# Designing a minibinder for a Bacteroidaceae RHS repeat domain-containing protein

Target sequence: TNERLQSYEFALDAVGNVTAEKGFDGAVRRYLRDRGGRVVRETLPSGTEREYGYDACSRVTRVSYPTAGDPDQTYAYGLSGRLVRASRGESTVEFA

Starting minibinder: QTVTVPIGGEPTKENYKKAKKALRPVLALIKLTIALLKSGAKGVKEAIRRLKALKKILKKIIKNYPFLRKLFAKEINKELKEIDKLIKKYQ

Co-folded model of the target and the binder:
């Protein structure tokens, strides 16, 4: 048949963590990780870069867009581990 | 190292090994996407679209290689349940 073959592929580092993926349409997404394996930068198929900051419990506290210029998103967590504040630019939402 | 998800392939020993190697990356990406959605770090529409795509891959792997569903049953069932819950919540 002349059916188009579609594939989904992963590039893995030496410990088995994903460093890149290529979707069925050929779109590529890349991941940069810190030494502990946490994703610190994601390159989206569009080429947009998204960066992640973490607290000591490995919860995401910041998302940045260094090339696109979108406002940073920040997140704070209470003692229970629940999200208690989310901010984007000058907008802030607090949760009970 | 590169791992190709063996979709639609014969259940050969080689394809089973590829599917097994691909399963953990898929589950890890699901976990990451759920965590980013719950924190608000990833927008709802983007996260749900991403979860639907990853669910599709996961289901193709376990449909073609049902022994992998049994081998990783606890983690697979947990993630599928959570994905379905989140999709329903935000549809």

All structures and binding outcomes here are computed predictions, not laboratory measurements.

## Design 1: Ile7Lys

The binder's Ile7, in a loop, rests against target Phe24. With lysine here, predicted binding deteriorates sharply from the starting design, our first working design. No reliable complex emerges, perhaps because a charged side chain is a poor substitute for a hydrophobic one against this ring.

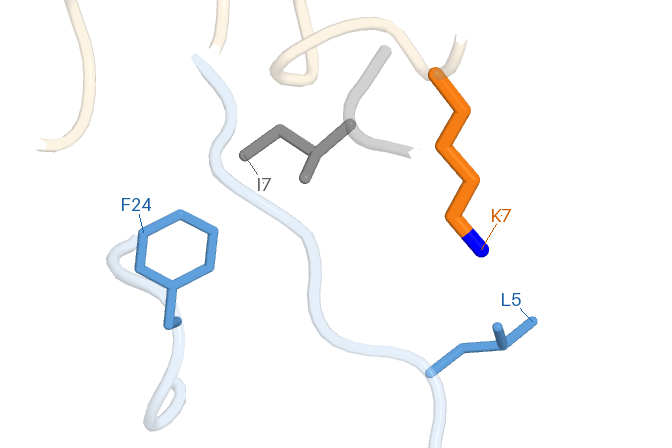
Ile7Lys laid onto the earlier pose near target Leu5 and Phe24, with the old side chain gray, the new one orange and target residues blue. Dashes in these pictures mark polar contacts in a single prediction; the text goes by what most predictions agree on, which may be fewer bonds.

## Design 2: Leu36Val and Arg50Glu

Leu36, in the binder's first helix, contacts target Tyr52. Binder Arg50, in the second helix, hydrogen-bonds to target Tyr8 and Tyr31, forms a salt bridge with Glu21 and lies against the like-charged Arg29. The predicted effect of both mutations together is much weaker binding. The binder's placement becomes uncertain, and this design cannot separate their contributions.

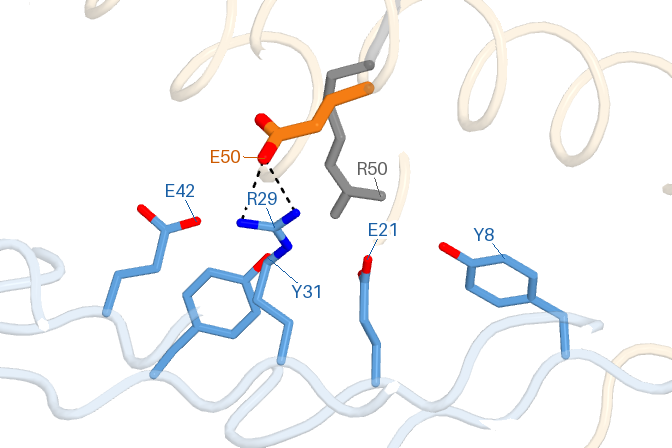
Arg50Glu with target Tyr8, Glu21, Arg29, Tyr31 and Glu42.

## Design 3: Arg50Glu

Now binder Arg50, the partner of target Tyr8, Glu21 and Tyr31, changes alone. All told, this variant is predicted to bind far more weakly than the working design, and it has no dependable binding mode. At this stage the interface seems to rely on arginine's polar network.

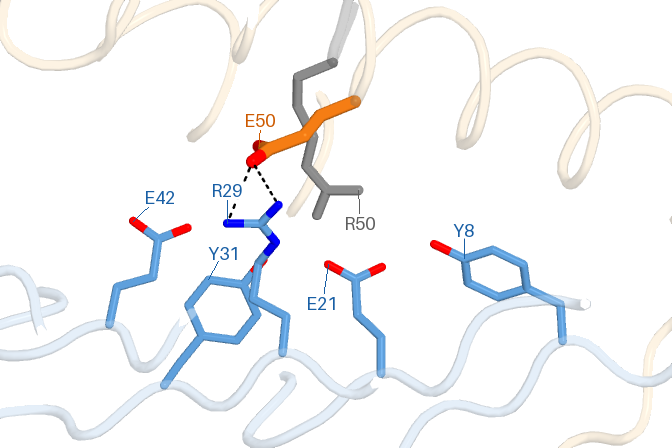
Arg50Glu beside target Tyr8, Glu21, Arg29, Tyr31 and Glu42.

## Design 4: Ala22Asp and Ser39Gln

In the binder's first helix, Ala22 sits against target Phe10, while Ser39 grazes target Val60, Tyr75, Tyr77 and Leu83. When both mutations are introduced, the modelled complex is much weaker and cannot be placed with confidence. Each puts a polar group by a largely hydrophobic surface, so either could be responsible.

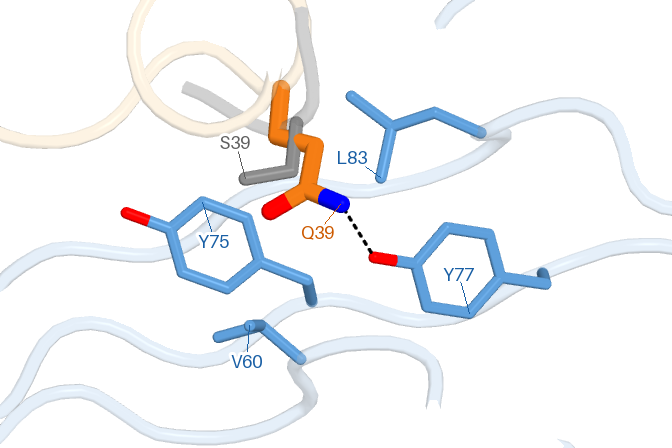
Ser39Gln with target Val60, Tyr75, Tyr77 and Leu83.

## Design 5: Ala22Leu

Here binder Ala22, next to target Phe10, becomes larger but stays nonpolar. The computed verdict is strongly destabilizing for binding, and no trustworthy arrangement is found. Space beside Phe10 is probably too tight for leucine, and may have been for aspartate too.

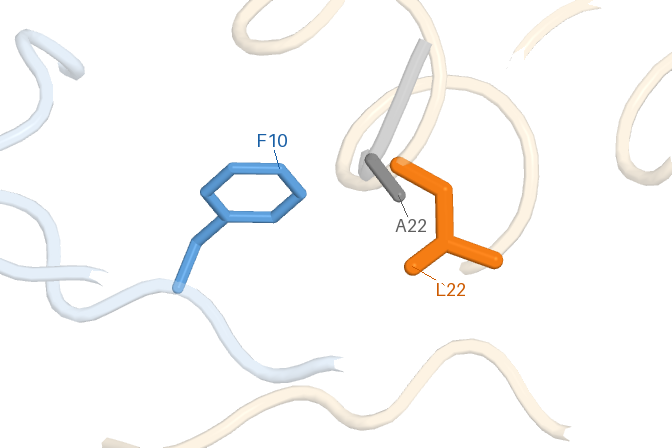
Ala22Leu laid onto the earlier pose beside target Phe10.

## Design 6: Leu29Asn

Leu29, in the binder's first helix, lies against target Phe10 and Tyr31. With asparagine, predicted binding falls far below the working design's, and the docking is uncertain. An amide of similar size presumably cannot replace leucine's hydrophobic contact with these rings.

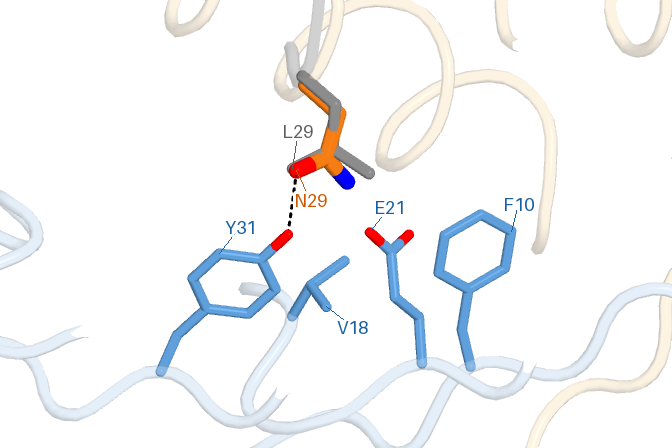
Leu29Asn with target Phe10, Val18, Glu21 and Tyr31.

## Design 7: Arg50Gln

This mutation neutralizes binder Arg50, which pairs with target Glu21 and bonds to Tyr8 and Tyr31. The expected effect is that binding gets much weaker. No convincing complex forms, again suggesting that the present interface needs arginine's reach or charge.

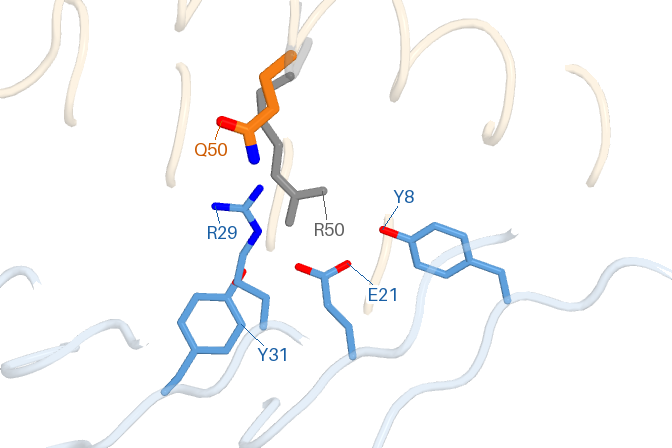
Arg50Gln laid onto the earlier pose near target Tyr8, Glu21, Arg29 and Tyr31.

## Design 8: Thr2Gly

Thr2, in the binder's opening strand, only brushes target Glu9, Phe10 and Ala11. Overall, the glycine variant is expected to bind more weakly. Gly2 still skims Phe10 and Ala11, but binder Pro25 loses contact with Phe10. Glycine's flexibility may loosen a strand that pairs with the target's backbone.

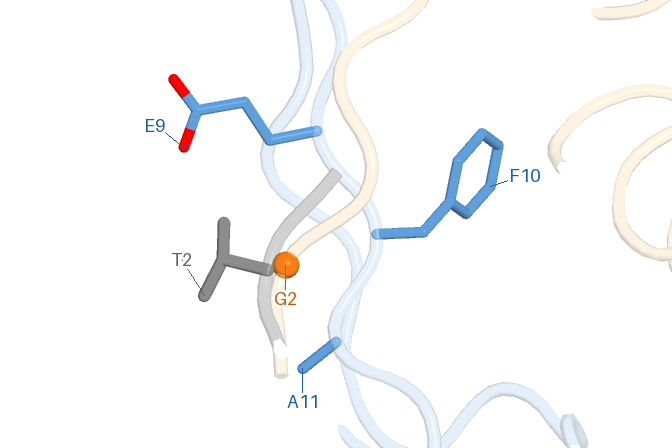
Thr2Gly with target Glu9, Phe10 and Ala11.

## Design 9: Leu29Val

Binder Leu29, which touches target Phe10 and Tyr31, is shortened. Once valine is introduced, the predicted complex is weaker. Val29 contacts Phe10 and Val18 but no longer reaches Tyr31, which binder Leu32 picks up. Hydrophobic character seems to preserve the binding mode, while leucine's length fills the site better.

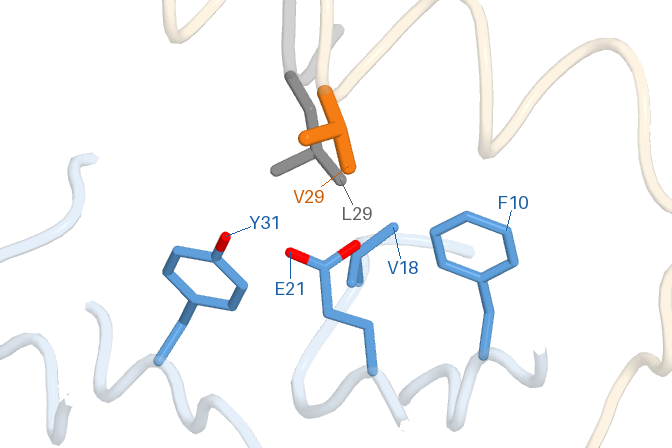
Leu29Val with target Phe10, Val18, Glu21 and Tyr31.

## Design 10: Leu29Tyr

The same binder leucine, against target Phe10 and Tyr31, now becomes aromatic. The change is predicted to destabilize binding severely, leaving the binder without a well-defined position. Tyrosine is probably too bulky for a site that appears to want a medium-sized aliphatic side chain.

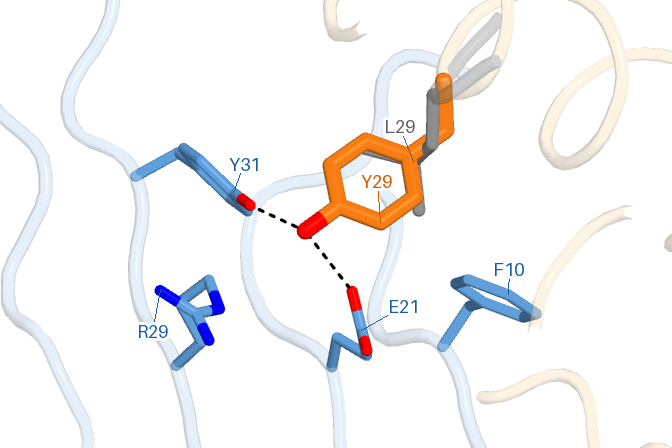
Leu29Tyr with target Phe10, Glu21, Arg29 and Tyr31.

## Design 11: Ser39Ile

Binder Ser39 makes only glancing contact with target Val60, Tyr75, Tyr77 and Leu83. With isoleucine, predicted binding improves, and this becomes the working design. Ile39 nestles against Val60, Tyr75 and Leu83. Covering this hydrophobic patch apparently outweighs losing binder Pro25's contact with target Phe10 and binder Gly40's backbone hydrogen bond to Tyr75.

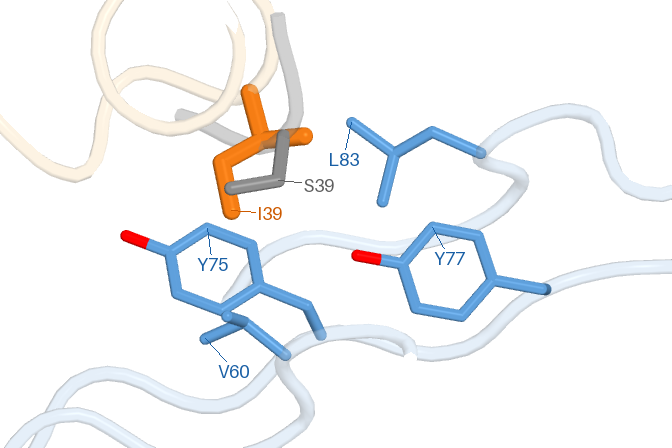
Ser39Ile with target Val60, Tyr75, Tyr77 and Leu83.

## Design 12: Leu32Phe

Leu32, in the binder's first helix, touches target Val39. The predicted effect of phenylalanine is stronger binding, so it joins Ile39 in the working design. The ring keeps Val39 and also reaches target Tyr52, plausibly filling spare room. Elsewhere, binder Lys42 forms a salt bridge with target Glu42, while binder Gln1 no longer rests against target Leu12.

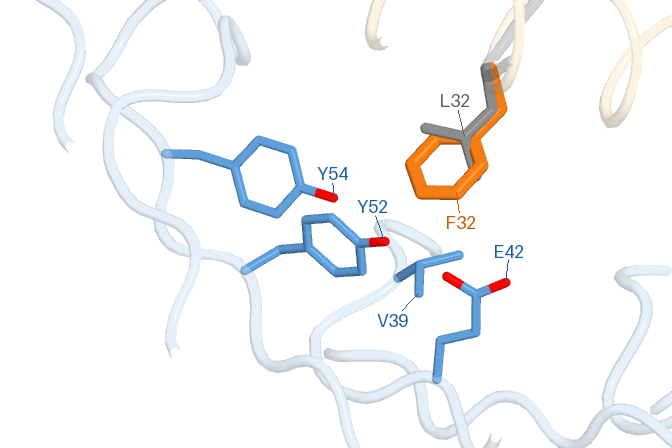
Leu32Phe with target Val39, Glu42, Tyr52 and Tyr54.

## Design 13: Glu46Asp

Glu46, in the binder's second helix, forms a salt bridge with target Arg50. On balance, the aspartate variant is predicted to bind more weakly. Asp46 pairs with target Arg29 instead. Binder Lys42 gains target Tyr65 and Asp70, and binder Leu29 gains Val18, but binder Val5 and Ala22 lose their packing against Phe10, and Val5 also against Tyr8. The shorter acid may shift the binder at the expense of these aromatic contacts.

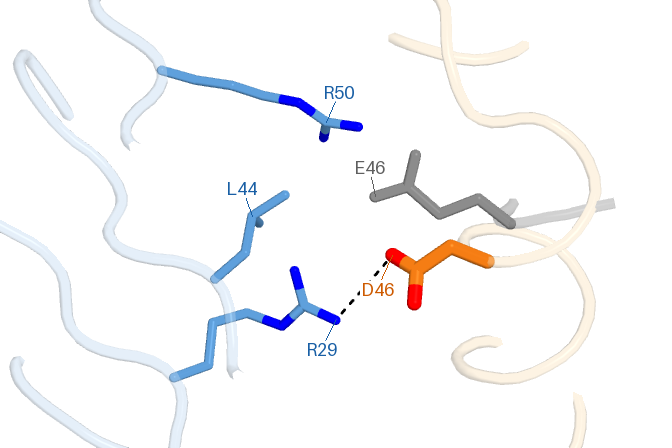
Glu46Asp with target Arg29, Leu44 and Arg50.

## Design 14: Val26Ala and Arg50Glu

Val26, in the binder's first helix, contacts target Phe10, and binder Arg50 still engages target Tyr8, Glu21, Arg29 and Tyr31. When both mutations are introduced, the modelled complex is tighter, and both enter the working design. Ala26 keeps Phe10, while binder Val3 gains Phe10 and binder Leu29 gains Val18. Glu50 gives up arginine's network and sits near the like-charged target Glu42, but both it and binder Glu46 form salt bridges with target Arg29.

Arg50Glu alone was very unfavorable in the starting design. Perhaps Ile39 and Phe32 now anchor the binder well enough to allow the exchange, or Ala26 lets it settle closer. Neither new mutation can be credited separately.

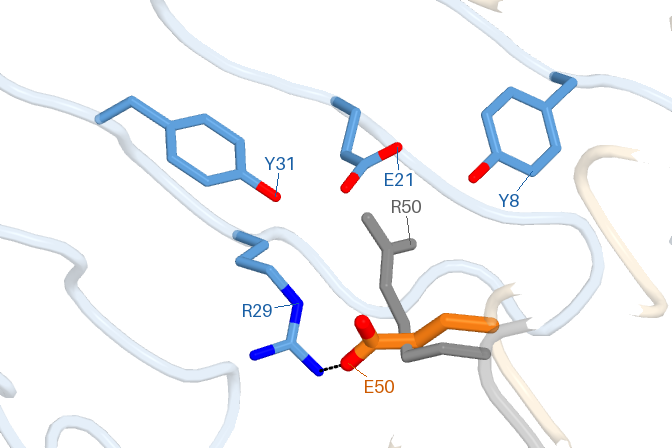
Arg50Glu with target Tyr8, Glu21, Arg29 and Tyr31.

## Design 15: Lys42Arg

Lys42, in the loop between the binder's helices, pairs with target Glu42 near the positive target Arg29 and Arg50. The computed verdict on arginine is roughly neutral for binding, so lysine stays. Arg42 keeps these neighbors and adds a hydrogen bond to target Tyr52, suggesting that the shared charge matters more than the extra bond.

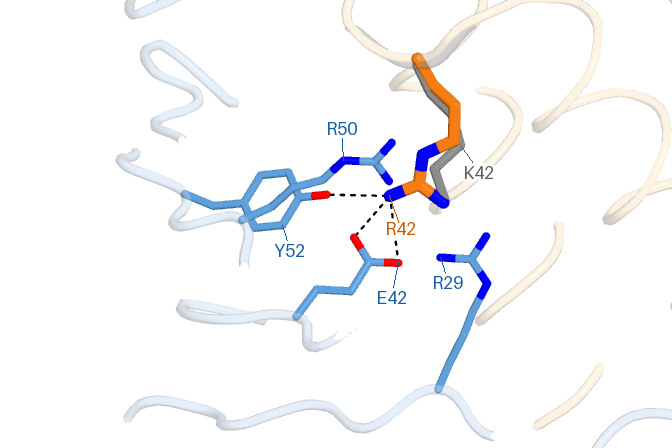
Lys42Arg with target Arg29, Glu42, Arg50 and Tyr52.

## Design 16: Ala41Val

Ala41, in the same binder loop, leans on target Tyr75. With valine, predicted binding holds about steady, and the working design is unchanged. Val41 only skims target Arg50, Val63, Tyr65, Gln73 and Tyr75. The loop gains backbone hydrogen bonds to target Gln73 and Arg50, binder Lys42 swaps target Glu42 for Asp70, and binder Leu36 loses target Val60. These changes seem to cancel.

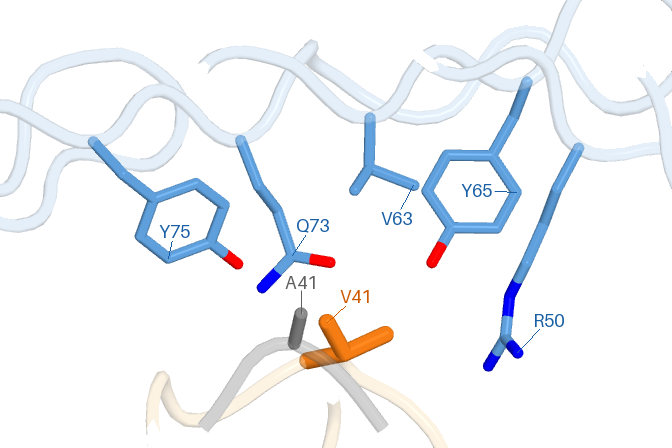
Ala41Val with target Arg50, Val63, Tyr65, Gln73 and Tyr75.

## The best design

Design 14 is best overall, carrying Val26Ala, Leu32Phe, Ser39Ile and Arg50Glu. Its interface is modelled with confidence, and its predicted binding far exceeds the starting design's.

Final sequence: QTVTVPIGGEPTKENYKKAKKALRPALALIKFTIALLKIGAKGVKEAIRELKALKKILKKIIKNYPFLRKLFAKEINKELKEIDKLIKKYQ

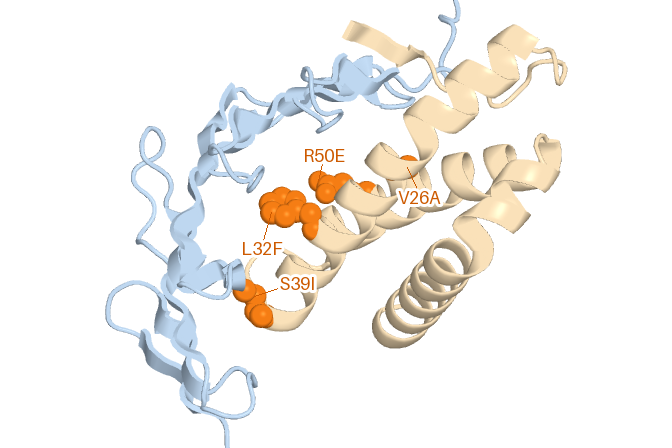
The final complex, with the target pale blue, the binder pale orange and side chains that differ from the start as orange spheres.

## What this target wants from a binder

The predictions favor an opening segment that pairs backbones with target Tyr8, Phe10 and Leu12, followed by hydrophobic Ile7 against target Phe24. Around target Phe10 they favor closely fitted nonpolar binder residues: small ones at 22 and 26, and leucine at 29. Further along, larger hydrophobic residues do well, with binder Phe32 against target Val39 and Tyr52, and binder Ile39 against Val60, Tyr75 and Leu83.

Target Arg29 and Arg50 are well served by binder Glu46, and target Glu42 by either lysine or arginine at binder position 42. Binder position 50 depends on context: the starting design favors arginine, and glutamate succeeds only alongside the other retained mutations.

The predictions argue against glycine at binder position 2, lysine at 7, bulk at 22, a polar, shorter or aromatic residue at 29, and a shortened acid at 46.